# A nanobody against the flagellar protein FliT

The target is FliT from Burkholderiales, possibly a single domain of it: MNANEVLAMYENLAGLTRQMSEAAKAGDWNEFANLNVEAKVEARSAAAGMPALEGAQRLRKIDLLKQLMANDRAIRDVTEPFDGQLDRALQAH

The starting binder is a nanobody (VHH): QVQLVESGGGLVQAGGSLRLSCAASGSISSFYAVGWYRQAPGKQRELVAAILRGGSTKYADSVKGRFTLSRDNAKNTVYLQMNSLKPEDTAVYYCNVMDLLGYWGQGTQVTVSS

Folding the sequences together gives this model.
């Protein structure tokens, strides 16, 4: 893959994971699973290896990774709300 | 790499029961939920049941009251108890561990004869 293809992949993944977070909030786990399959197919394009990014392209990649992490957090808030995480931590004391 | 192993499928007469298992053979650092999906010939894959990481469960209307999910976190295993099986439950059943990229098993055949 070249640098532009790597960024396009991350842009697509950010979009798909955003839609996954919306599906999770709506309780639509059928749509979530379909989007998740698309995300996995998109990520497989990196199997041939990815170049190191520099300059503005590296900064863009970091921004897209932050978006993925935010989407992950939004999904976790639906599937394991903070109260549930806290209860588990207190039970482990 | 994470691999999912489904088991417990087979041939059963209508009204019978089966228990499906989905075990992760690799390390999973985090996940959102675990779901069971099924696909009959010529149909789209559909969600049967899901258990969220926090323990909340969801069932398709067609299986409510007959199917029960349970989870053994220590074994990284989710079970689907299927009771009062009907011929329309005949399908390949797939386990899906829901993560950002997701993990799917190869499927286990369930056949319900009249």
């Amino acid at each position: 893959m070249n640098a532009n293809e790597v960024l396009a992949m991350y842009e697509n993944l950010a979009g798909l994971t955003r839609q996954m977070s919306e599906a999770a909030k709506a309780g639509d786990w059928n749509e979530f699973a379909n989007l998740n399959v698309e995300a996995k197919v998109e990520a497989r394009s990196a199997a041939a290896g990815m170049p190191a990014l520099e300059g503005a392209q590296r900064l863009r990649k970091i921004d897209l990774l932050k978006q993925l992490m935010a989407n992950d957090r939004a999904i976790r808030d639906v599937t394991e709300p903070f109260d549930g995480q806290l209860d588990r931590a207190l039970q482990a004391h | 790499q994470v691999q999912l192993v489904e088991s417990g499928g087979g041939l059963v007469q209508a009204g019978g029961s089966l228990r499906l298992s989905c075990a992760a053979s690799g390390s999973i650092s985090s996940f959102y939920a675990v779901g069971w999906y099924r696909q009959a010939p010529g149909k789209q894959r559909e969600l049967v049941a899901a258990i969220l990481r926090g323990g909340s469960t969801k069932y398709a209307d067609s299986v409510k009251g007959r199917f029960t999910l349970s989870r053994d976190n220590a074994k990284n295993t989710v079970y689907l108890q299927m009771n009062s099986l009907k011929p329309e439950d005949t399908a390949v059943y797939y386990c899906n561990v829901m993560d950002l990229l997701g993990y799917w098993g190869q499927g286990t055949q369930v056949t319900v004869s009249s």

The site on FliT is mostly helical. One stretch runs from Trp29 through Phe32 and Asn36 to Ala43, and another from Asp72 through Thr79 into a loop at Glu80. Residues are numbered sequentially along each chain, not by an antibody scheme. All structures and changes in binding described here are computed predictions, and none has been checked by experiment.

## CDR1 and CDR2 around target Thr79

Q: Binder Tyr32, in CDR1, lies against target Phe32, Asp72, Ile75, Arg76 and Thr79, and hydrogen-bonds to Asp72. What does Y32L do to the starting design?

A: The mutation is predicted to be very harmful. The candidate cannot be placed reliably on FliT, perhaps because leucine offers neither the broad ring nor the hydroxyl.

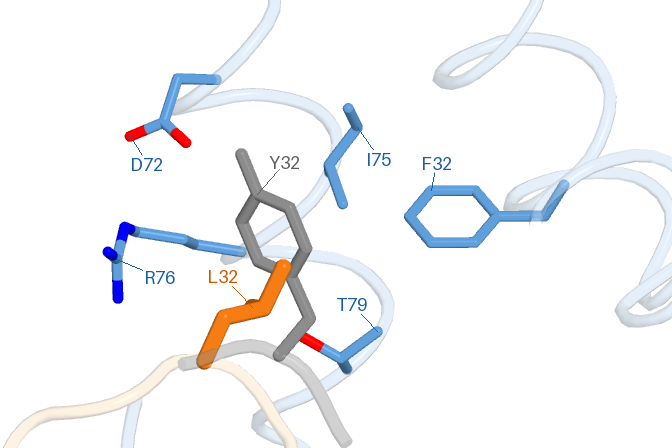
Y32L is shown with the old side chain in gray, the new one in orange, and target Phe32, Asp72, Ile75, Arg76 and Thr79 in blue. In every panel, a dashed line is a polar contact in that particular model; the discussion ignores those that don't recur across predictions.

Q: Binder Leu52, in CDR2, rests on target Trp29 and Thr79. How does L52W fare?

A: It is predicted to be harmful, and the binding arrangement becomes uncertain. An indole may be too bulky for the space leucine fills.

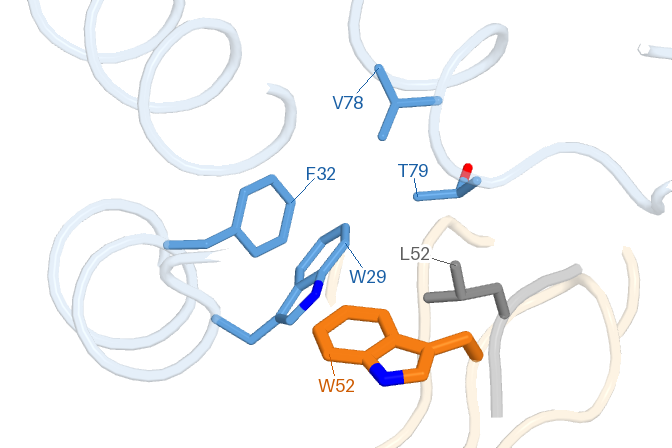
L52W is shown beside target Trp29, Phe32, Val78 and Thr79.

Q: Y32V puts valine in place of the binder ring that spans target Phe32, Ile75 and Arg76 and bonds to Asp72. What follows?

A: This candidate's mutation is predicted to be very harmful, and no dependable pose emerges. Valine is probably too short to cover the patch, and its side chain cannot hydrogen-bond.

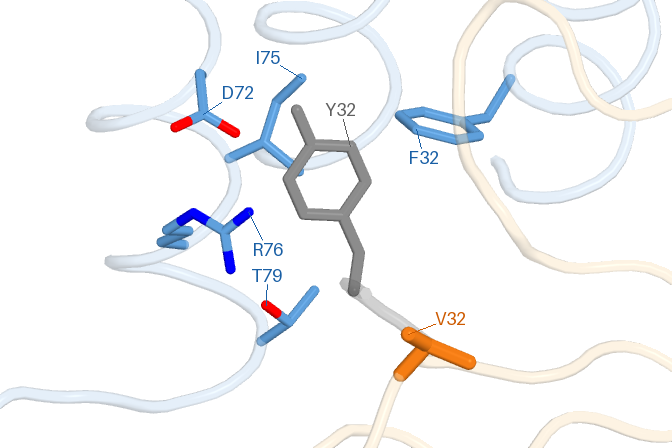
Y32V is laid onto the earlier design's pose, near target Phe32, Asp72, Ile75 and Arg76.

Q: Y32F keeps the binder's ring and removes only the hydroxyl, the partner of target Asp72. What is the effect?

A: The change is predicted to be very harmful, leaving the binder's placement in doubt. This suggests that a ring alone is insufficient and that the bond to Asp72 matters.

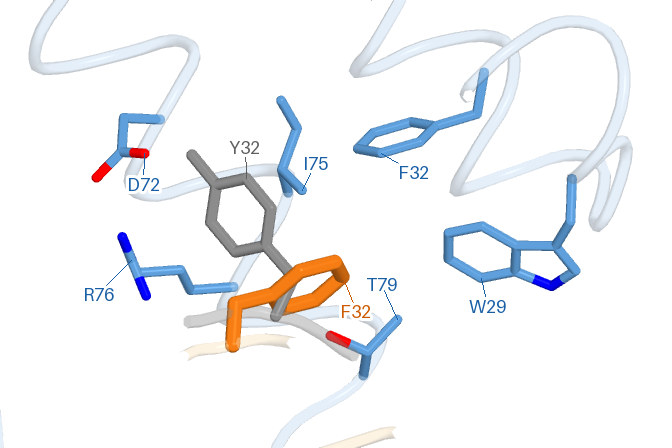
Y32F is shown among target Trp29, Phe32, Asp72, Ile75 and Arg76.

Q: L52I swaps the binder leucine on target Trp29 and Thr79 for its isomer. How does it compare?

A: The swap is predicted to be harmful, with no trustworthy pose. Size is unchanged, so the position of the branch probably matters. The starting design remains the running best.

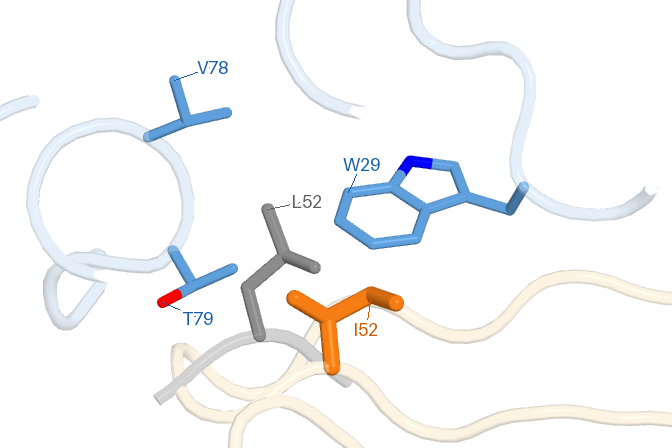
L52I is shown with target Trp29, Val78 and Thr79.

## CDR3 near target Ala43

Q: Binder Leu101, in CDR3, leans on target Ala43. What happens with L101S?

A: The mutation is predicted to be helpful, and this candidate becomes the running best. Ser101 only grazes target Lys40, and binder Leu47 loses a backbone hydrogen bond to target Asn30. The contacts do not explain the gain, though a small polar residue may sit more comfortably near a lysine.

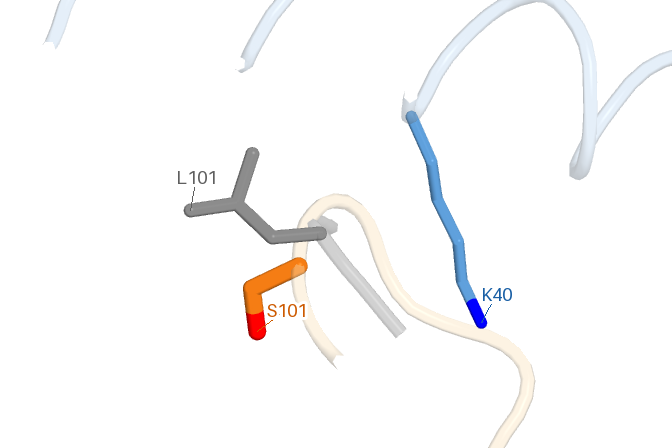
L101S is shown near target Lys40, with the old binder laid onto the new pose.

## CDR2 and the target loop at Glu80

Q: Binder Arg53 packs against target Glu80 and forms a salt bridge with it, bonds backbone to backbone with Thr79, and sits near the like charges of Arg76 and Arg88. What does R53Y do?

A: It is predicted to be harmless but no improvement, so it is not kept. Tyr53 still lies on Glu80, while binder Tyr32 loses touch with target Thr79. Relief from repulsion may offset the lost bonds.

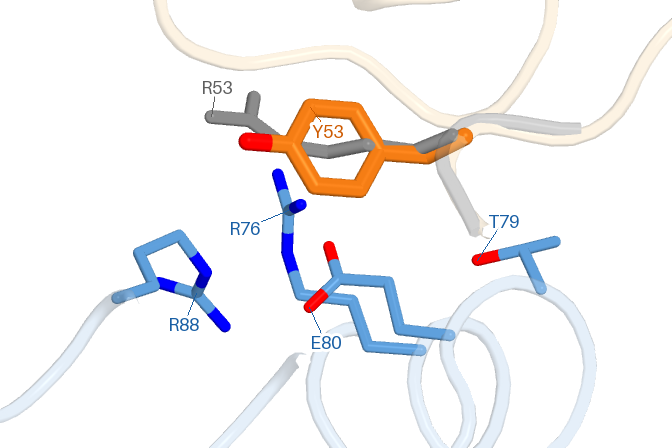
R53Y is shown with target Arg76, Thr79, Glu80 and Arg88.

Q: Binder Gly54 shares a backbone hydrogen bond with target Thr79, and binder Lys58 rests on target Trp29. How does G54K/K58F fare?

A: Together the mutations are predicted to be helpful, and both join L101S in the running best. Lys54 keeps the bond, adds one to the backbone of target Val78, and lies along Thr79, Glu80 and Pro81. Phe58 stays on Trp29. Binder Leu47 loses its packing on target Trp29 and Asn30, as does binder Arg53 on Glu80. The gain could come from wider coverage of the loop, from the aromatic pairing, or from both.

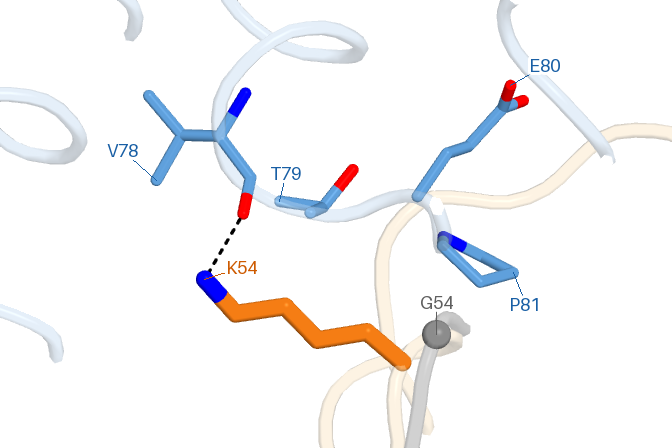
G54K is shown against target Val78, Thr79, Glu80 and Pro81.

## CDR1 and CDR3 across the target helices

Q: Binder Tyr32 now reaches target Met20 as well as its patch around Asp72, and binder Met98 contacts target Phe32 and Ala33. What comes of Y32I/M98I?

A: The pair is predicted to be very harmful, and the complex cannot be modelled with confidence. Losing tyrosine could account for this, but the share due to M98I is unknown.

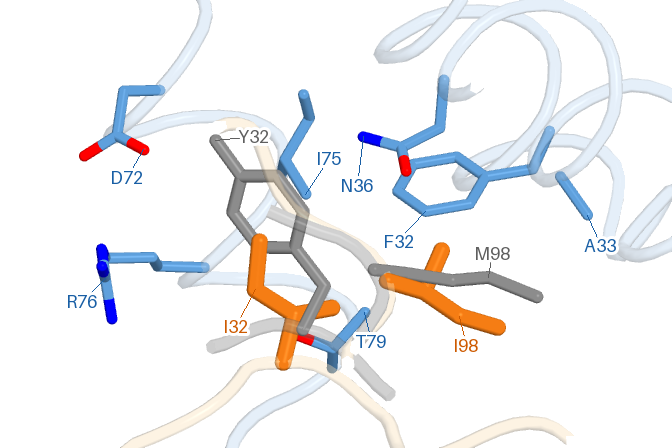
Y32I/M98I is shown with target Phe32, Ala33, Asn36, Asp72 and Ile75.

Q: Binder Asp99 hydrogen-bonds to target Asn36 through its backbone. What does D99T change?

A: The mutation is predicted to be neutral and is not carried forward. Thr99 keeps the bond, which needs no particular side chain, and binder Arg53 gains a backbone bond with target Thr79.

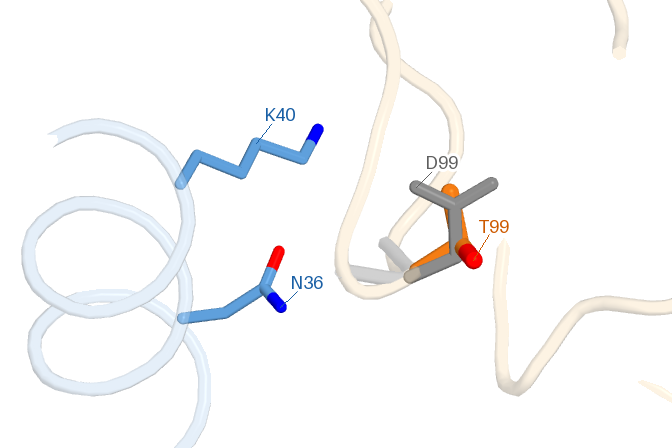
D99T is shown beside target Asn36 and Lys40.

Q: D99L replaces the same binder aspartate, backbone-bonded to target Asn36, with leucine. What is the result?

A: Leucine is predicted to be harmful. The bond survives and binder Ser30 gains a backbone bond to target Arg76, so the contacts leave the decline unexplained. A greasy side chain may be a poor neighbour for target Asn36 and Lys40.

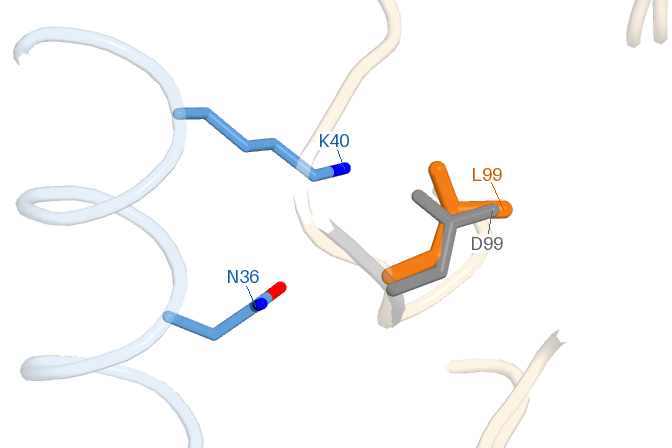
D99L is shown beside target Asn36 and Lys40.

Q: In the running best, binder Tyr32 touches target Met20, Phe32, Ile75, Arg76 and Thr79 and bonds to Asp72. What does Y32V do in this setting?

A: Here it is predicted to be harmful. Val32 reaches only target Phe32 and Ile75, and the shrunken contact and missing Asp72 bond are the likely cost. Other contacts rearrange: target Lys40, for example, loses its bond to binder Asn96 and gains one to the backbone of binder Asp99.

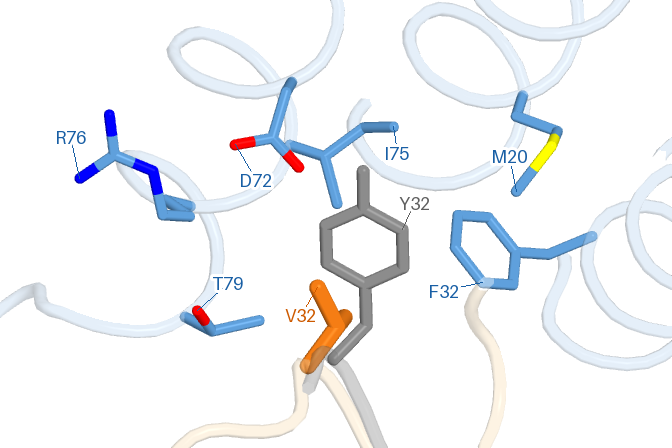
Y32V is shown among target Met20, Phe32, Asp72, Ile75 and Arg76.

Q: Y32W puts tryptophan where the binder tyrosine covers that same patch and bonds to target Asp72. How does it fare?

A: Tryptophan is predicted to be helpful and enters the running best. It lies against target Met20, Phe32, Ile75, Arg76 and Thr79 and still hydrogen-bonds to Asp72. The indole probably suits the site because it combines a broader ring with an NH donor. Elsewhere, binder Asp99 gains a salt bridge to target Lys40 and binder Leu47 returns to target Trp29, while binder Leu100 and Trp104 leave target Thr17 and Val37, respectively.

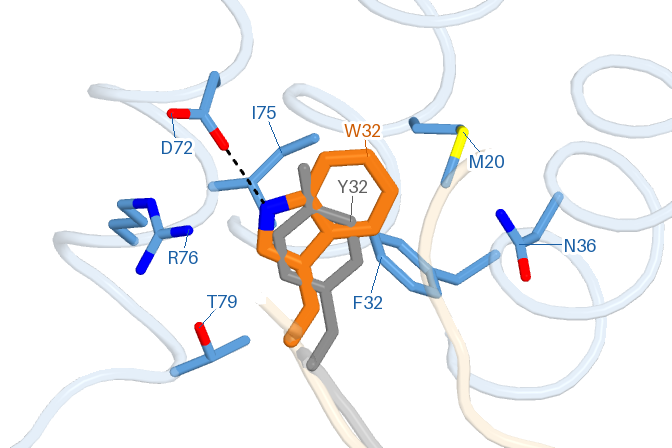
Y32W is shown among target Met20, Phe32, Asp72, Ile75 and Arg76.

Q: Binder Trp32 fills the patch by target Asp72, and binder Ser101 just brushes target Lys40 and Arg44. What does W32Y/S101W do?

A: The combination is predicted to be harmful. Tyr32 resumes its former contacts, Trp101 meets target Ala43, and binder Trp104 regains target Val37. However, binder Asp99 loses its salt bridge and binder Leu100 leaves target Ala39. Undoing Y32W may be explanation enough, so S101W cannot be judged separately.

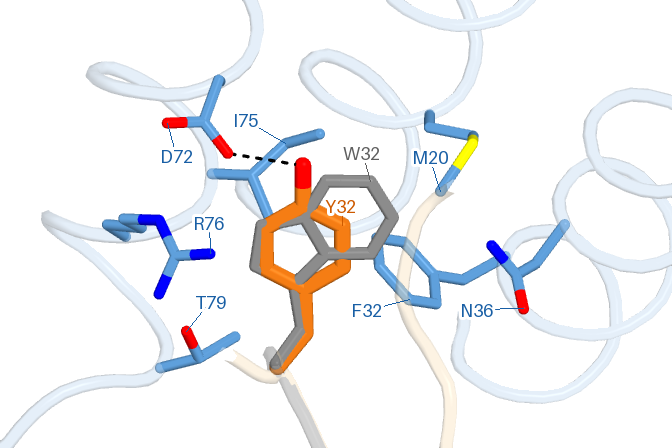
W32Y is shown with target Met20, Phe32, Asp72, Ile75 and Arg76.

Q: Binder Asp99 has a backbone bond to target Asn36 and a salt bridge to Lys40, while the backbone of binder Gly102 bonds to target Lys40 and Arg44. What follows from D99W/G102Y?

A: These mutations together are predicted to be very harmful. The binder shifts, with Trp99 landing on target Thr17 and Asp72 and Tyr102 finding no lasting partner. Binder Ser30, Trp32 and Leu47 also lose contacts. The added bulk may keep CDR3 from lying along the helix, though either mutation could be responsible.

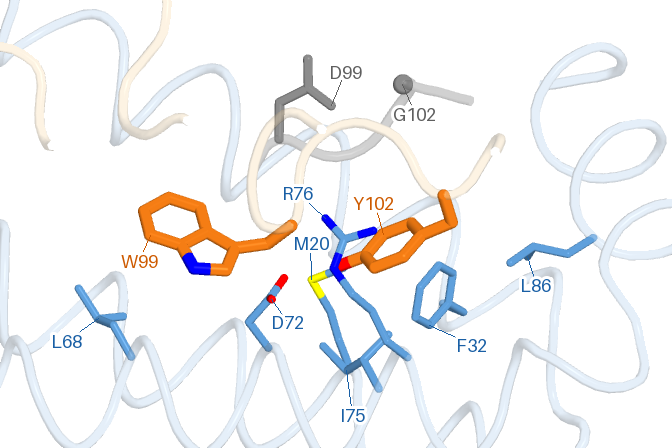
D99W/G102Y is shown near target Met20, Phe32, Leu68 and Asp72, with the old binder laid onto the new pose.

## From the target loop to the helix at Arg44

Q: Binder Arg53 rests on target Glu80, close to Arg76, and binder Lys54 runs along target Val78 to Pro81. Both bond to the backbone of target Thr79. How does R53H/K54N compare?

A: The pair is predicted to be harmless, without benefit, and the running best stands. His53 packs against Pro81, Asn54 keeps most of lysine's contacts, and the bonds to the target backbone persist. Those bonds may matter more here than positive charge.

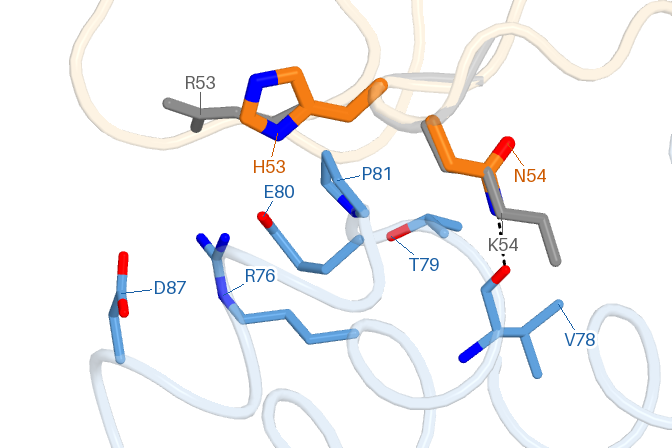
R53H/K54N is shown with target Arg76, Val78, Thr79, Glu80 and Pro81.

Q: Binder Trp32 bonds to target Asp72 amid its packing partners, and binder Asp99 engages target Asn36 and Lys40. What does W32Y/D99I do?

A: It is predicted to be very harmful, and no reliable pose is found. The smaller ring and the nonpolar residue at 99 may each contribute, as earlier candidates suggest.

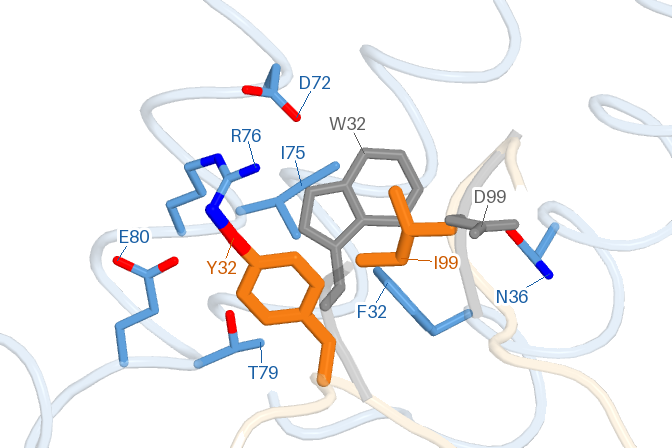
W32Y/D99I is shown with target Phe32, Asn36, Asp72, Ile75 and Arg76.

Q: Binder Tyr103 lies against target Arg44. What is the effect of Y103W?

A: This mutation is predicted to be neutral and is not adopted. Trp103 also lies on Arg44, so either ring seems adequate. Binder Asp99 gains a backbone bond to target Lys40, while binder Gly102 loses its bond to Arg44 and binder Leu100 leaves target Ala39.

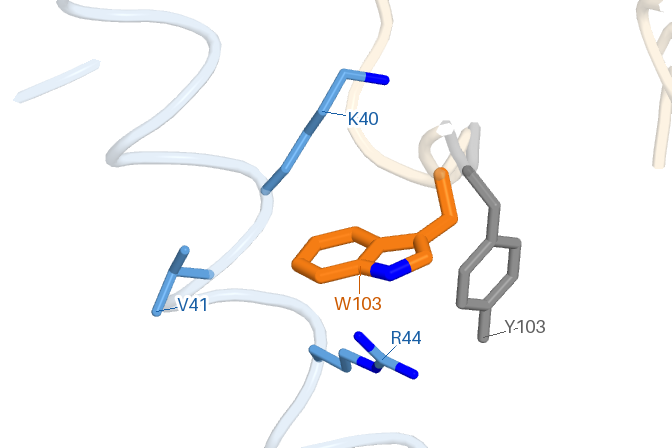
Y103W is shown beside target Lys40, Val41 and Arg44.

## CDR2 at target Trp29

Q: Binder Leu52 still touches target Trp29 and Thr79. How does L52F fare?

A: Phenylalanine is predicted to be very harmful. It reaches the same partners, but binder Trp32 and Arg53 lose contacts with Thr79, and binder Lys54 no longer packs against target Val78. The ring may push its neighbours away, consistent with a space that fits leucine's shape closely.

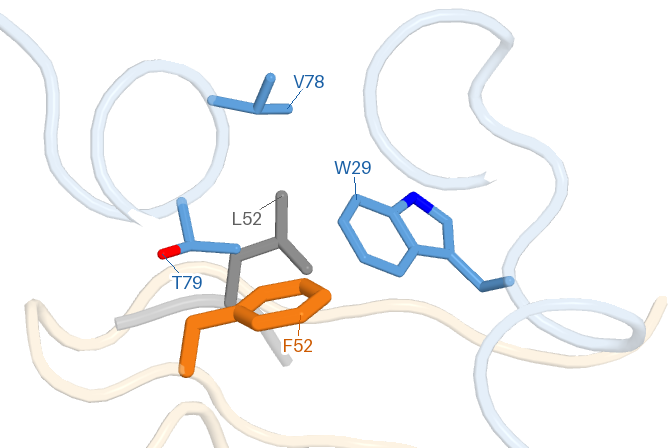
L52F is shown with target Trp29, Val78 and Thr79.

## The whole interface

The best design overall carries Y32W/G54K/K58F/L101S and is predicted to bind far better than the start, with a confidently modelled interface: QVQLVESGGGLVQAGGSLRLSCAASGSISSFWAVGWYRQAPGKQRELVAAILRKGSTFYADSVKGRFTLSRDNAKNTVYLQMNSLKPEDTAVYYCNVMDLSGYWGQGTQVTVSS

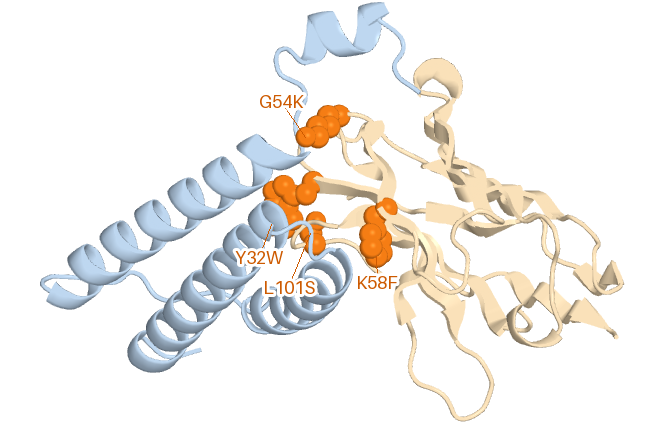
The final complex is shown with the target in pale blue, the binder in pale orange, and side chains that differ from the start as orange spheres.

The predictions favor a large aromatic hydrogen-bond donor at binder position 32, covering target Met20, Phe32, Ile75, Arg76 and Thr79 while bonding to Asp72. Tryptophan does best, followed by tyrosine. At binder position 52, against target Trp29 and Thr79, they favor leucine over every replacement tried.

Elsewhere in CDR2, binder Lys54 on the target loop and Phe58 on target Trp29 are favored as a pair, and positions 53 and 54 tolerate some variety. In CDR3, the models favor backbone bonds to target Asn36, Lys40 and Arg44, with a small polar residue at binder position 99, serine at 101, glycine retained at 102, and tyrosine or tryptophan at 103.

The changes to avoid in the binder, according to the predictions, are aliphatic residues or phenylalanine at 32, rings or isoleucine at 52, leucine at 99, and bulky aromatics at 99 and 102 together.